# Design review of a minibinder against bacterial glutaredoxin

Target, bacterial glutaredoxin: MSNLYSKETYHLVLYSNPNCPYCQKVLHYLQKEGKSLPIKNTQDKKNKENLIKIGGKSQVPCLIINGEPLYESSQILEWLKTHKNAY

Starting minibinder: NLREALRDAAYKYDENDALFFASQPMRMINQNKDYEDEYDYRDSWRGWVDFLIEIAEELRDSRIVRRYLRRVVRKLREKGRERLARRLERALQ

The predicted pose of the binder on its target:
Amino acid sequence: MSNLYSKETYHLVLYSNPNCPYCQKVLHYLQKEGKSLPIKNTQDKKNKENLIKIGGKSQVPCLIINGEPLYESSQILEWLKTHKNAY
Amino acid sequence: NLREALRDAAYKYDENDALFFASQPMRMINQNKDYEDEYDYRDSWRGWVDFLIEIAEELRDSRIVRRYLRRVVRKLREKGRERLARRLERALQ
């Protein structure tokens, strides 16, 4: 049941590369929890260029939260675990 | 020690997680050999070995995980990555 009374609204995009093991940590967490969010694959040149514009570097995984980059898989996982109703 | 407990809970892998991760390197590389993410990893094999060592250390007592990771060591040797194979093999001893 969606939480219709929650007002936690975030615009989320995960930039990832499936060949990156730390990206796979984040992707596996999402799959295991039955969760999803928009994902941009940085093997696509346009997505890679957009990540550089937003975050200043092409490092993945990167979770964009309302336009702000969050790097490092451990920090991304901690954010996702503490904001489960945002996605 | 509360901080350690929270960290451990956040990053624990079970045996199924470990087998899933151990199976990924060959599938991922075979599907997309045209891309290297040099700004994330200069060598995707090294990145995967580093991650699998983390798993091997967390699940040291799992015979199934250790057996599967030895298959990864053999694959690394088949690909000529002897230094990486030895690094992972050392973690399994």
């Amino acid at each position: 049941m969606s939480n219709l009374y929650s007002k936690e609204t975030y615009h989320l995009v995960l930039y990832s590369n499936p060949n990156c093991p730390y990206c796979q940590k984040v992707l596996h967490y999402l799959q295991k929890e039955g969760k999803s969010l928009p994902i941009k694959n940085t093997q696509d040149k346009k997505n890679k260029e957009n990540l550089i514009k937003i975050g200043g570097k092409s490092q993945v995984p990167c979770l964009i939260i309302n336009g702000e980059p969050l790097y490092e898989s451990s920090q991304i996982l901690e954010w996702l675990k503490t904001h489960k109703n945002a996605y | 020690n509360l901080r350690e407990a929270l960290r451990d809970a956040a990053y624990k892998y079970d045996e199924n997680d470990a087998l899933f991760f151990a199976s990924q390197p060959m599938r991922m590389i075979n599907q997309n050999k045209d891309y290297e993410d040099e700004y994330d990893y200069r060598d995707s094999w090294r990145g995967w070995v580093d991650f699998l060592i983390e798993i091997a250390e967390e699940l040291r007592d799992s015979r199934i995980v250790r057996r599967y990771l030895r298959r990864v060591v053999r694959k690394l040797r088949e690909k000529g990555r002897e230094r990486l194979a030895r690094r992972l093999e050392r973690a399994l001893q």

All structures and changes in binding described here were computed, not measured.

## The second and third helices and nearby loops

The first candidate changed the binder's phenylalanine 21 to glycine and isoleucine 29 to valine, both in the second helix. Their contacts were unknown, since the starting design could not be reliably placed on the target. The candidate came out behind in the prediction, so the start remained the template, the best design so far. The new placement was also uncertain, leaving the loss unexplained.

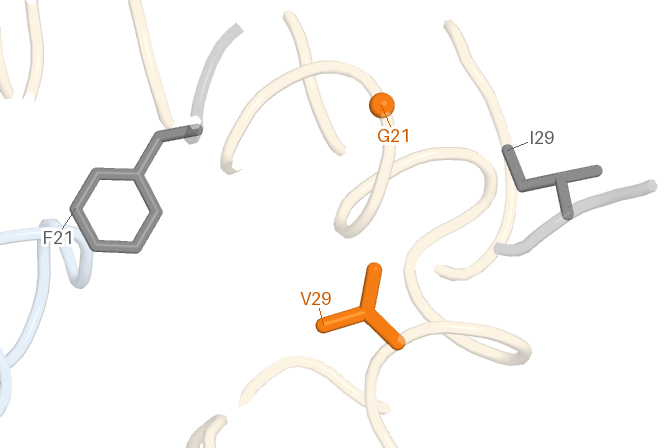
Phenylalanine 21 to glycine and isoleucine 29 to valine, with the old binder overlaid on the new pose; old side chains are gray, new ones orange, and target residues, too distant to appear here, blue. These views use one predicted model apiece and draw its polar contacts as dashes; some don't hold up in repeat predictions, and the text doesn't count them.

In the same helix, aspartate 17 to glutamate was paired with glutamine 24 to alanine. This candidate scored about level with the template and was not kept. Neither model offered trustworthy contacts.

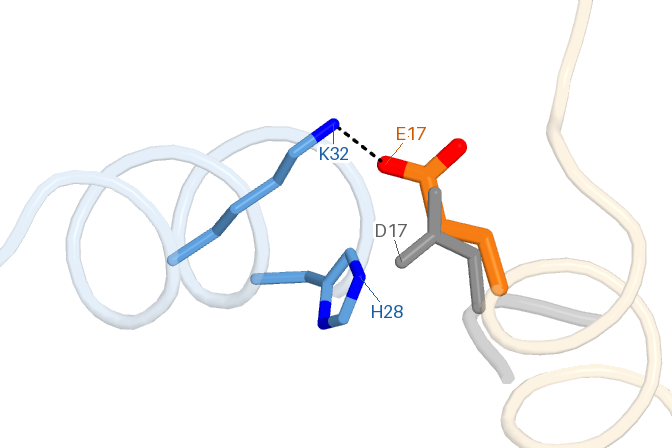
Aspartate 17 to glutamate, beside target His28 and Lys32.

Tyrosine 41 to methionine and tryptophan 48 to isoleucine removed aromatic rings from the third helix. The result was inferior by the score, with no dependable pose to suggest why.

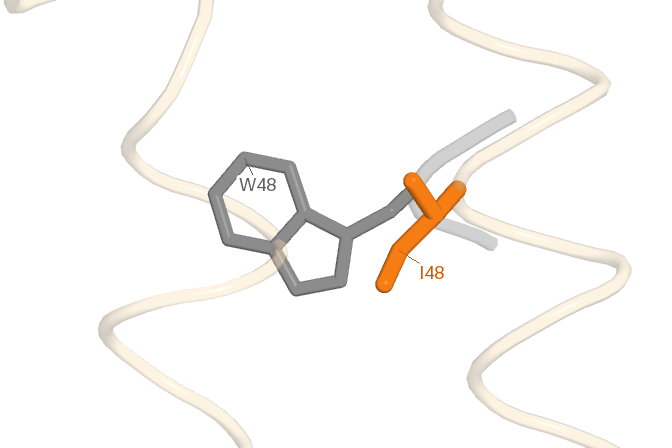
Tryptophan 48 to isoleucine, with the old binder overlaid on the new pose.

Next came tyrosine 13 to aspartate, in a loop, and glycine 47 to threonine, in the third helix. The pair was computed to be unfavorable, and the binder's position stayed unresolved.

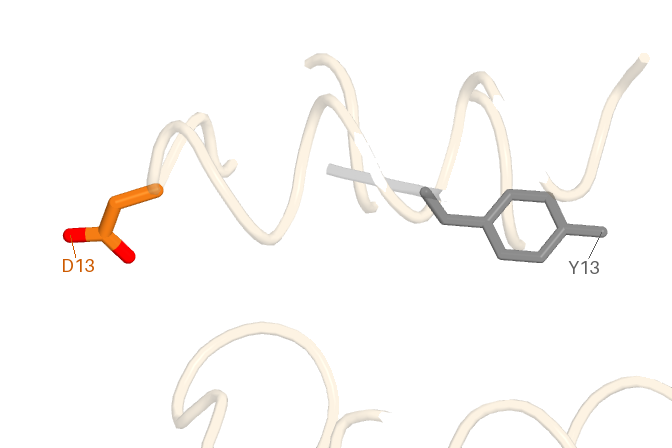
Tyrosine 13 to aspartate, with the old binder overlaid on the new pose.

Phenylalanine 21 to leucine and methionine 28 to isoleucine exchanged hydrophobic side chains on the second helix. The prediction hardly moved, the placement remained doubtful, and the template stood.

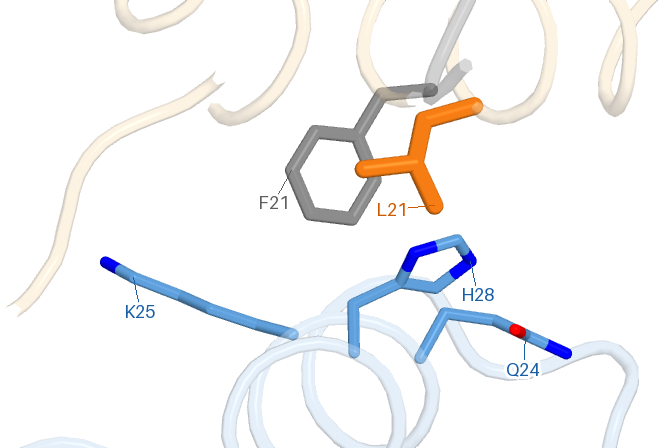
Phenylalanine 21 to leucine, near target Gln24, Lys25 and His28.

Another candidate combined asparagine 16 to glutamate, in the second helix, with asparagine 32 to valine, in the following loop. It scored above the starting design and became the template. The binder could now be placed, although neither new residue held a consistent contact that would explain the gain.

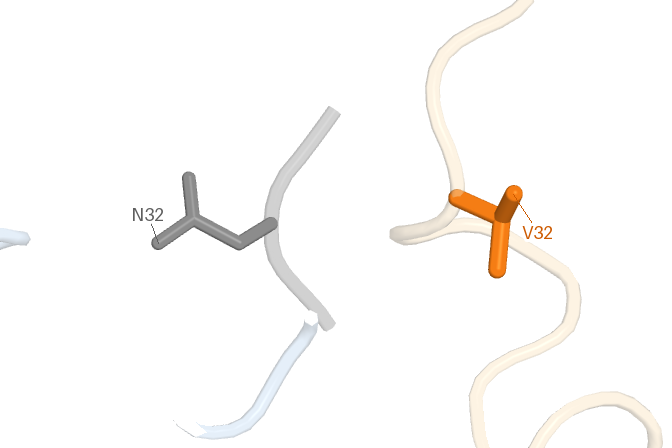
Asparagine 32 to valine, with the old binder overlaid on the new pose.

## The surface around target Pro21 and Tyr22

On the binder's third helix, arginine 42 to isoleucine accompanied aspartate 50 to glutamate. Arg42 had rested against target Tyr22 and formed a salt bridge with target Glu72, while Asp50 had only grazed that tyrosine. The modelled interface improved greatly, and both mutations were kept. Ile42 lay against target Cys20, whereas Glu50 had no stable partner yet. A compact hydrophobic side chain may have suited the cysteine's surroundings, but the mutations' effects could not be separated.

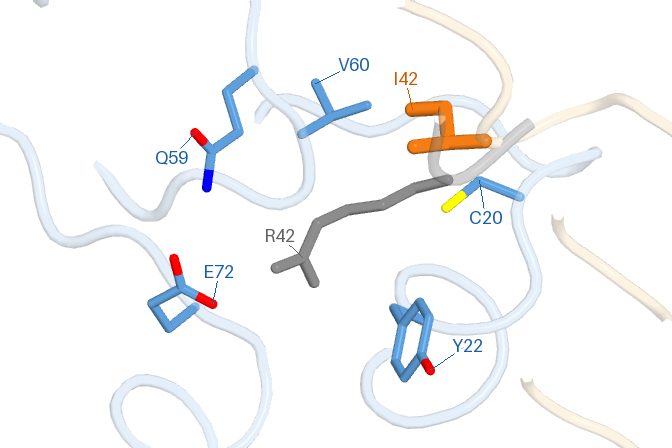
Arginine 42 to isoleucine, among target Cys20, Tyr22, Gln59, Val60 and Glu72.

Phenylalanine 21 to leucine was then tried with glutamate 54 to isoleucine. Binder Phe21 had covered target Gln24, Lys25 and His28, and Glu54, on the third helix, had hydrogen-bonded to target Tyr22. This candidate came out far behind in the prediction. The binder shifted, with Leu21 reaching only target Gln24 and Ile54 making no lasting contact. Losing either the broad ring or the hydrogen bond could have been responsible; the earlier candidate with Leu21 may have scored level because there was no settled interface to disrupt.

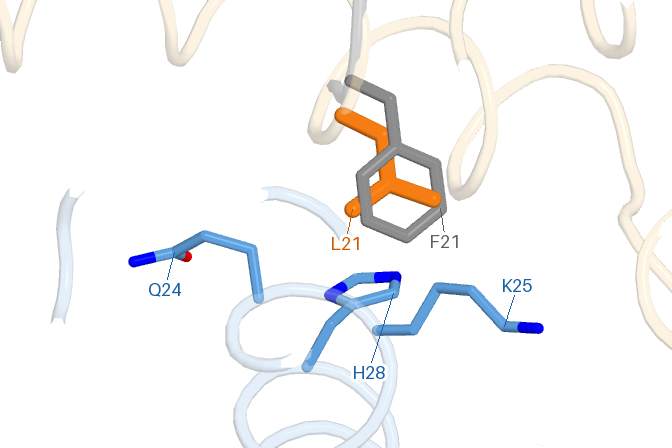
Phenylalanine 21 to leucine, with target Gln24, Lys25 and His28.

The next mutations were phenylalanine 51 to isoleucine, in the third helix, and glutamate 78 to arginine, in the fourth. Phe51 had sat against target Pro21, Tyr22 and Lys25, and Glu78 had no regular partner on the target. Superior by the score, this candidate became the template. Ile51 touched the same residues and Arg78 stayed unengaged, but the pose moved. Binder Tyr11 met target Tyr29, and hydrogen bonds formed from binder Glu16 to target His28 and from the backbone of binder Asp8 to target Lys81. Meanwhile, binder Phe21, Gln31 and Asp43 lost contact with target His28, Asn19 and Asn17, respectively. The smaller isoleucine perhaps let the binder settle differently.

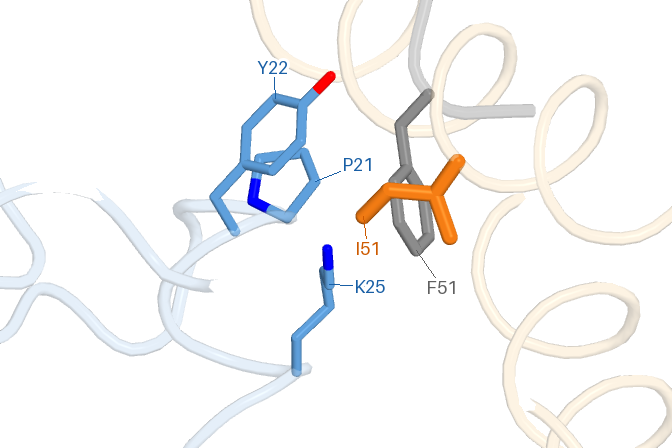
Phenylalanine 51 to isoleucine, with target Pro21, Tyr22 and Lys25.

## The target loop at Pro18 and Asn19

Methionine 28 to arginine and tryptophan 45 to leucine altered second- and third-helix residues that had no persistent target contact. The candidate came out ahead in the prediction, and both mutations were carried forward. Arg28 hydrogen-bonded to target Asn19 and the backbone of target Pro18, binder Phe21 regained target His28, and Leu45 remained out of contact. Arginine's long reach and hydrogen-bond donors probably suited this loop, though Leu45 may have contributed indirectly.

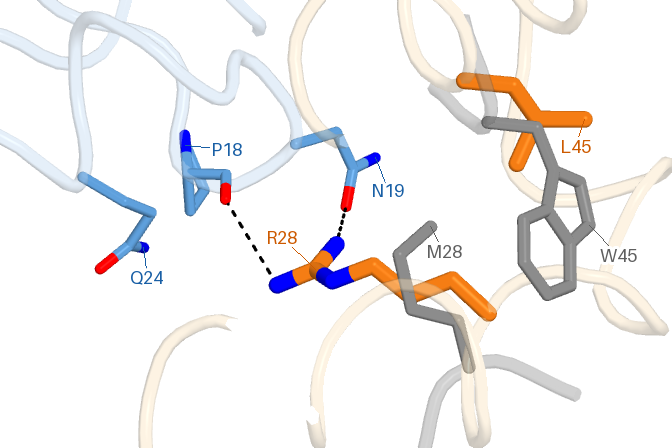
Methionine 28 to arginine and tryptophan 45 to leucine, with target Pro18, Asn19 and Gln24.

## The target helix from Lys25 to Lys32

Arginine 7 to lysine, in the first helix, was combined with tyrosine 13 to glutamate. Arg7 had no fixed partner, but Tyr13 had both leaned on and hydrogen-bonded to target Lys25. The candidate scored far below the template and could no longer be placed reliably. Together with the earlier aspartate at position 13, this suggested that a negative charge could not replace a ring lying along the lysine's side chain.

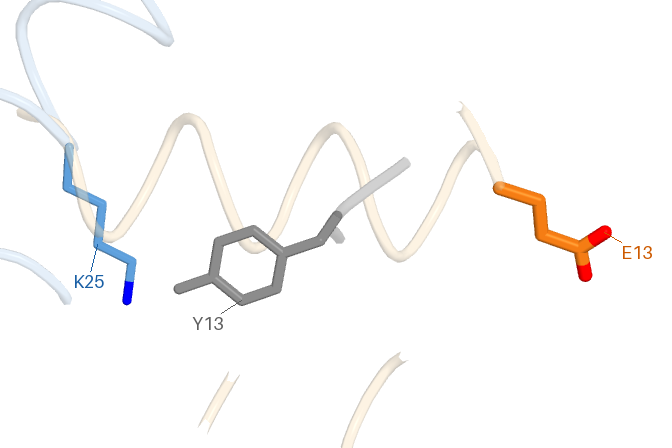
Tyrosine 13 to glutamate near target Lys25, with the candidate overlaid on the template's pose.

Tyrosine 11 to phenylalanine came with glutamate 50 to aspartate. The binder's loop residue Tyr11 had nestled against target Tyr29 and Leu77, and Glu50 had by now formed a hydrogen bond to target Tyr22. The modelled interface deteriorated. Phe11 preserved the packing, but Asp50 only brushed the target's Tyr22. The shorter acid probably lacked the reach, although the missing hydroxyl at position 11 might also have mattered.

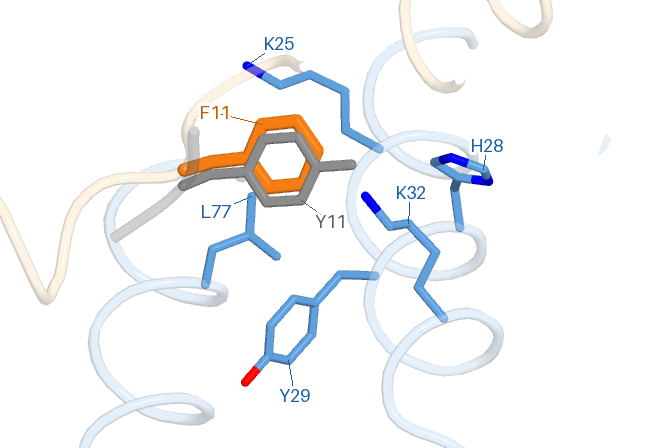
Tyrosine 11 to phenylalanine, among target Lys25, His28, Tyr29, Lys32 and Leu77.

On the second helix, aspartate 17 to proline joined phenylalanine 21 to leucine. Asp17 had hydrogen-bonded to target His28 and lain against target Lys32 in a salt bridge, while Phe21 had spanned target Gln24, Lys25 and His28. The combination was computed to be strongly unfavorable. Pro17 merely rested on the histidine, and Leu21 skimmed the target's Gln24 and Lys25. Lost polar contacts, thinner packing and proline's strain on a helix were all plausible causes.

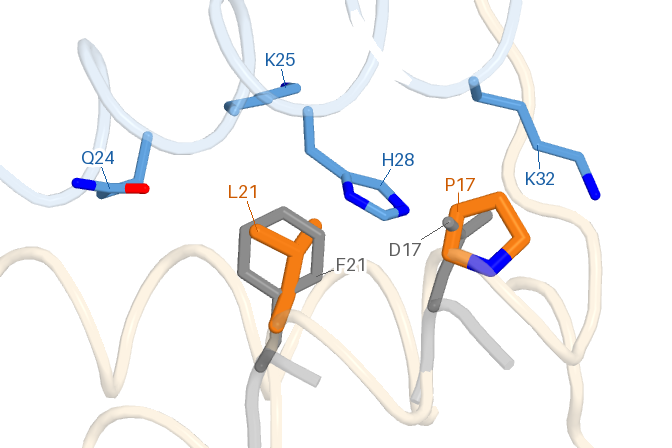
Aspartate 17 to proline and phenylalanine 21 to leucine, with target Gln24, Lys25, His28 and Lys32.

Aspartate 17 to tyrosine replaced the same partner of target His28 and Lys32, while glycine 47 to histidine enlarged a residue that had lightly touched target Pro21 and Tyr22. The candidate was far inferior by the score. No credible pose emerged, possibly because the salt bridge was gone or because histidine crowded a close approach.

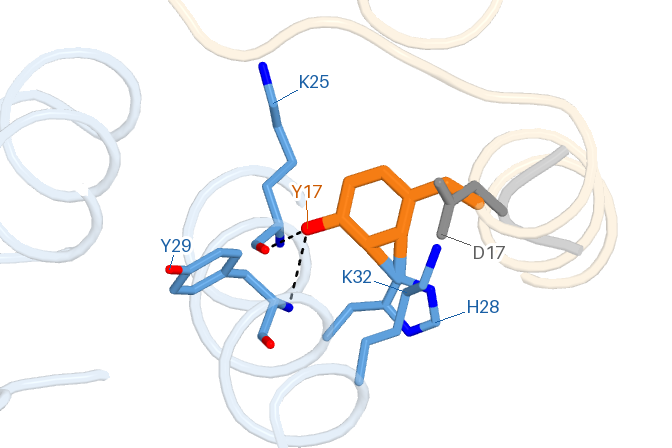
Aspartate 17 to tyrosine, with target Lys25, His28, Tyr29 and Lys32.

## Across the face from target Lys32 to Asn19

Glutamate 16 to lysine was paired with isoleucine 51 to phenylalanine. Glu16 had made a hydrogen bond to target His28 and a salt bridge to target Lys32, and Ile51 had fitted against target Pro21 and Tyr22. The modelled interface deteriorated sharply. Lys16 found no partner, Phe51 touched only target Lys25, and binder Tyr13 and Phe20 lost target Lys25 and His28, respectively. Charge repulsion near the target's Lys32 and the bulkier ring may both have disturbed the fit.

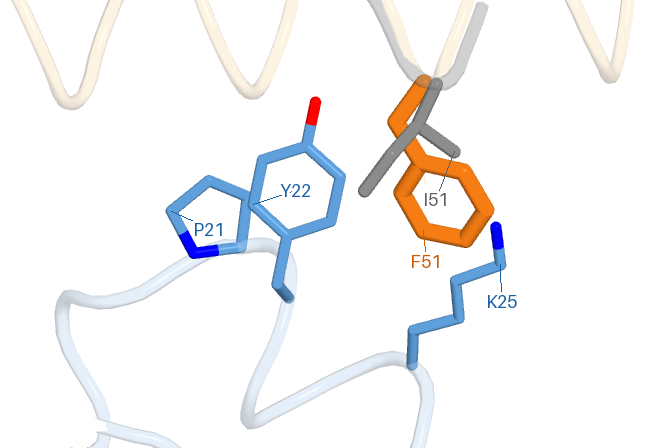
Isoleucine 51 to phenylalanine, with target Pro21, Tyr22 and Lys25.

The following candidate changed aspartate 14 to tyrosine and serine 44 to threonine. Asp14, in a loop, had formed a salt bridge with target Lys32; Ser44, in the third helix, had hydrogen-bonded to the backbone of target Asn19. The prediction put this candidate far behind. Both interactions disappeared, Thr44 met target Pro21 instead, and binder Tyr13 stopped lying against target Lys25. The added nonpolar bulk apparently could not make up for the lost polar contacts.

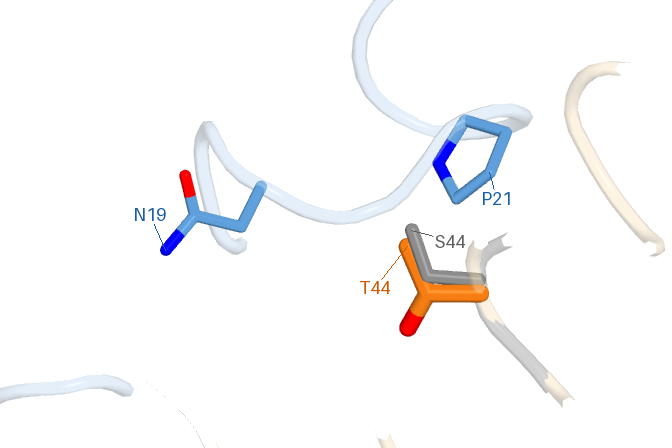
Serine 44 to threonine, beside target Asn19 and Pro21.

Glutamate 36 to proline, in a loop, accompanied isoleucine 51 to methionine. Glu36 had paired with the charge of target Lys48, and Ile51 had contacted target Pro21 and Tyr22. The result scored below the template. Met51 kept those neighbors and added target Lys25, but Pro36 lost the salt bridge. Binder Glu54 replaced Glu50 as the hydrogen-bond partner of target Tyr22, and binder Phe21 left target Gln24. The losses seemingly outweighed the extra packing.

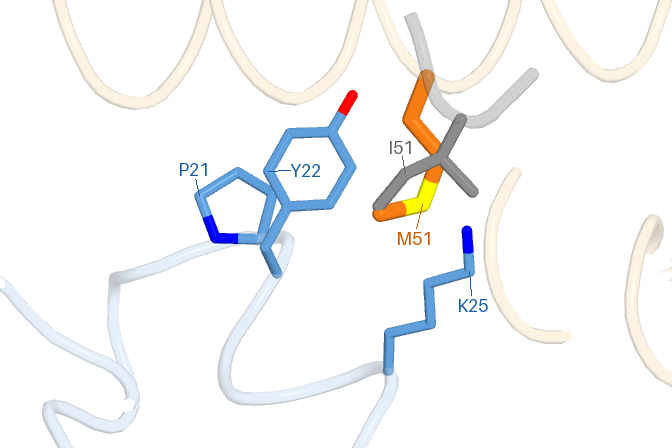
Isoleucine 51 to methionine, with target Pro21, Tyr22 and Lys25.

Glutamate 16 to serine and arginine 28 to isoleucine changed opposite ends of the second helix. Glu16 had engaged target His28 and Lys32, and Arg28 had held target Pro18 and Asn19. These mutations were computed to be highly unfavorable. Ser16 scarcely reached the lysine and Ile28 had no regular contact, suggesting that reach and polarity mattered at one or both ends.

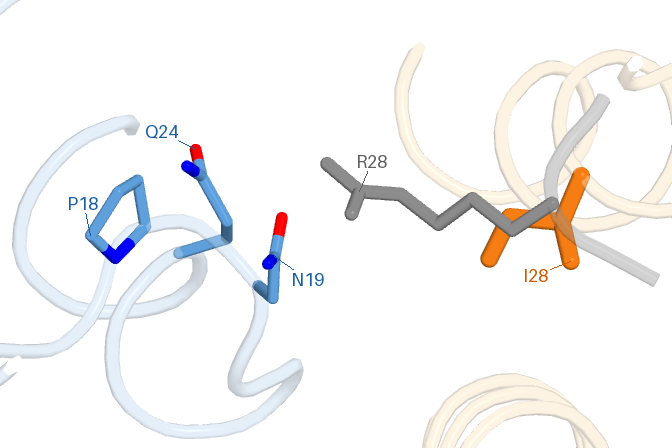
Arginine 28 to isoleucine, with target Pro18, Asn19 and Gln24.

## The whole interface

The best design was the template established by methionine 28 to arginine and tryptophan 45 to leucine, which also carried Glu16, Val32, Ile42, Glu50, Ile51 and Arg78. It scored far above the start, and its interface was predicted with confidence.

Final minibinder: NLREALRDAAYKYDEEDALFFASQPMRRINQVKDYEDEYDYIDSLRGWVEILIEIAEELRDSRIVRRYLRRVVRKLRRKGRERLARRLERALQ

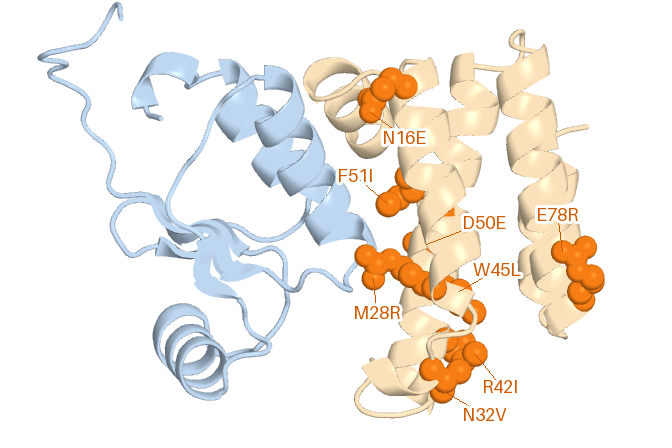
The final complex, with the target pale blue, the binder pale orange and side chains that differ from the start as orange spheres.

Because mutations always came in pairs, preferences at single positions remained inferences. The predictions favored acidic binder residues, Asp14, Glu16 and Asp17, around target Lys32 and His28. Beside them they favored aromatic rings: Tyr11 on target Tyr29 and Leu77, Tyr13 on target Lys25, and Phe21 across target Gln24, Lys25 and His28. Binder Phe20 added packing on that histidine, as Trp48 did on target Pro21 and Gln24.

Near target Pro21 and Tyr22, the favored binder residues were a compact, branched Ile51 and a Glu50 long enough to hydrogen-bond. The target's Pro18 and Asn19 loop was best served by hydrogen-bonding side chains, binder Arg28 and Ser44, while binder Glu36 and Glu54 supplied salt bridges to target Lys48 and Lys25. The predictions disfavored candidates that neutralized or reversed the acidic cluster, removed the rings at binder positions 13 or 21 from the established interface, added bulk at 44, 47 or 51, or put proline in place of a salt-bridging residue.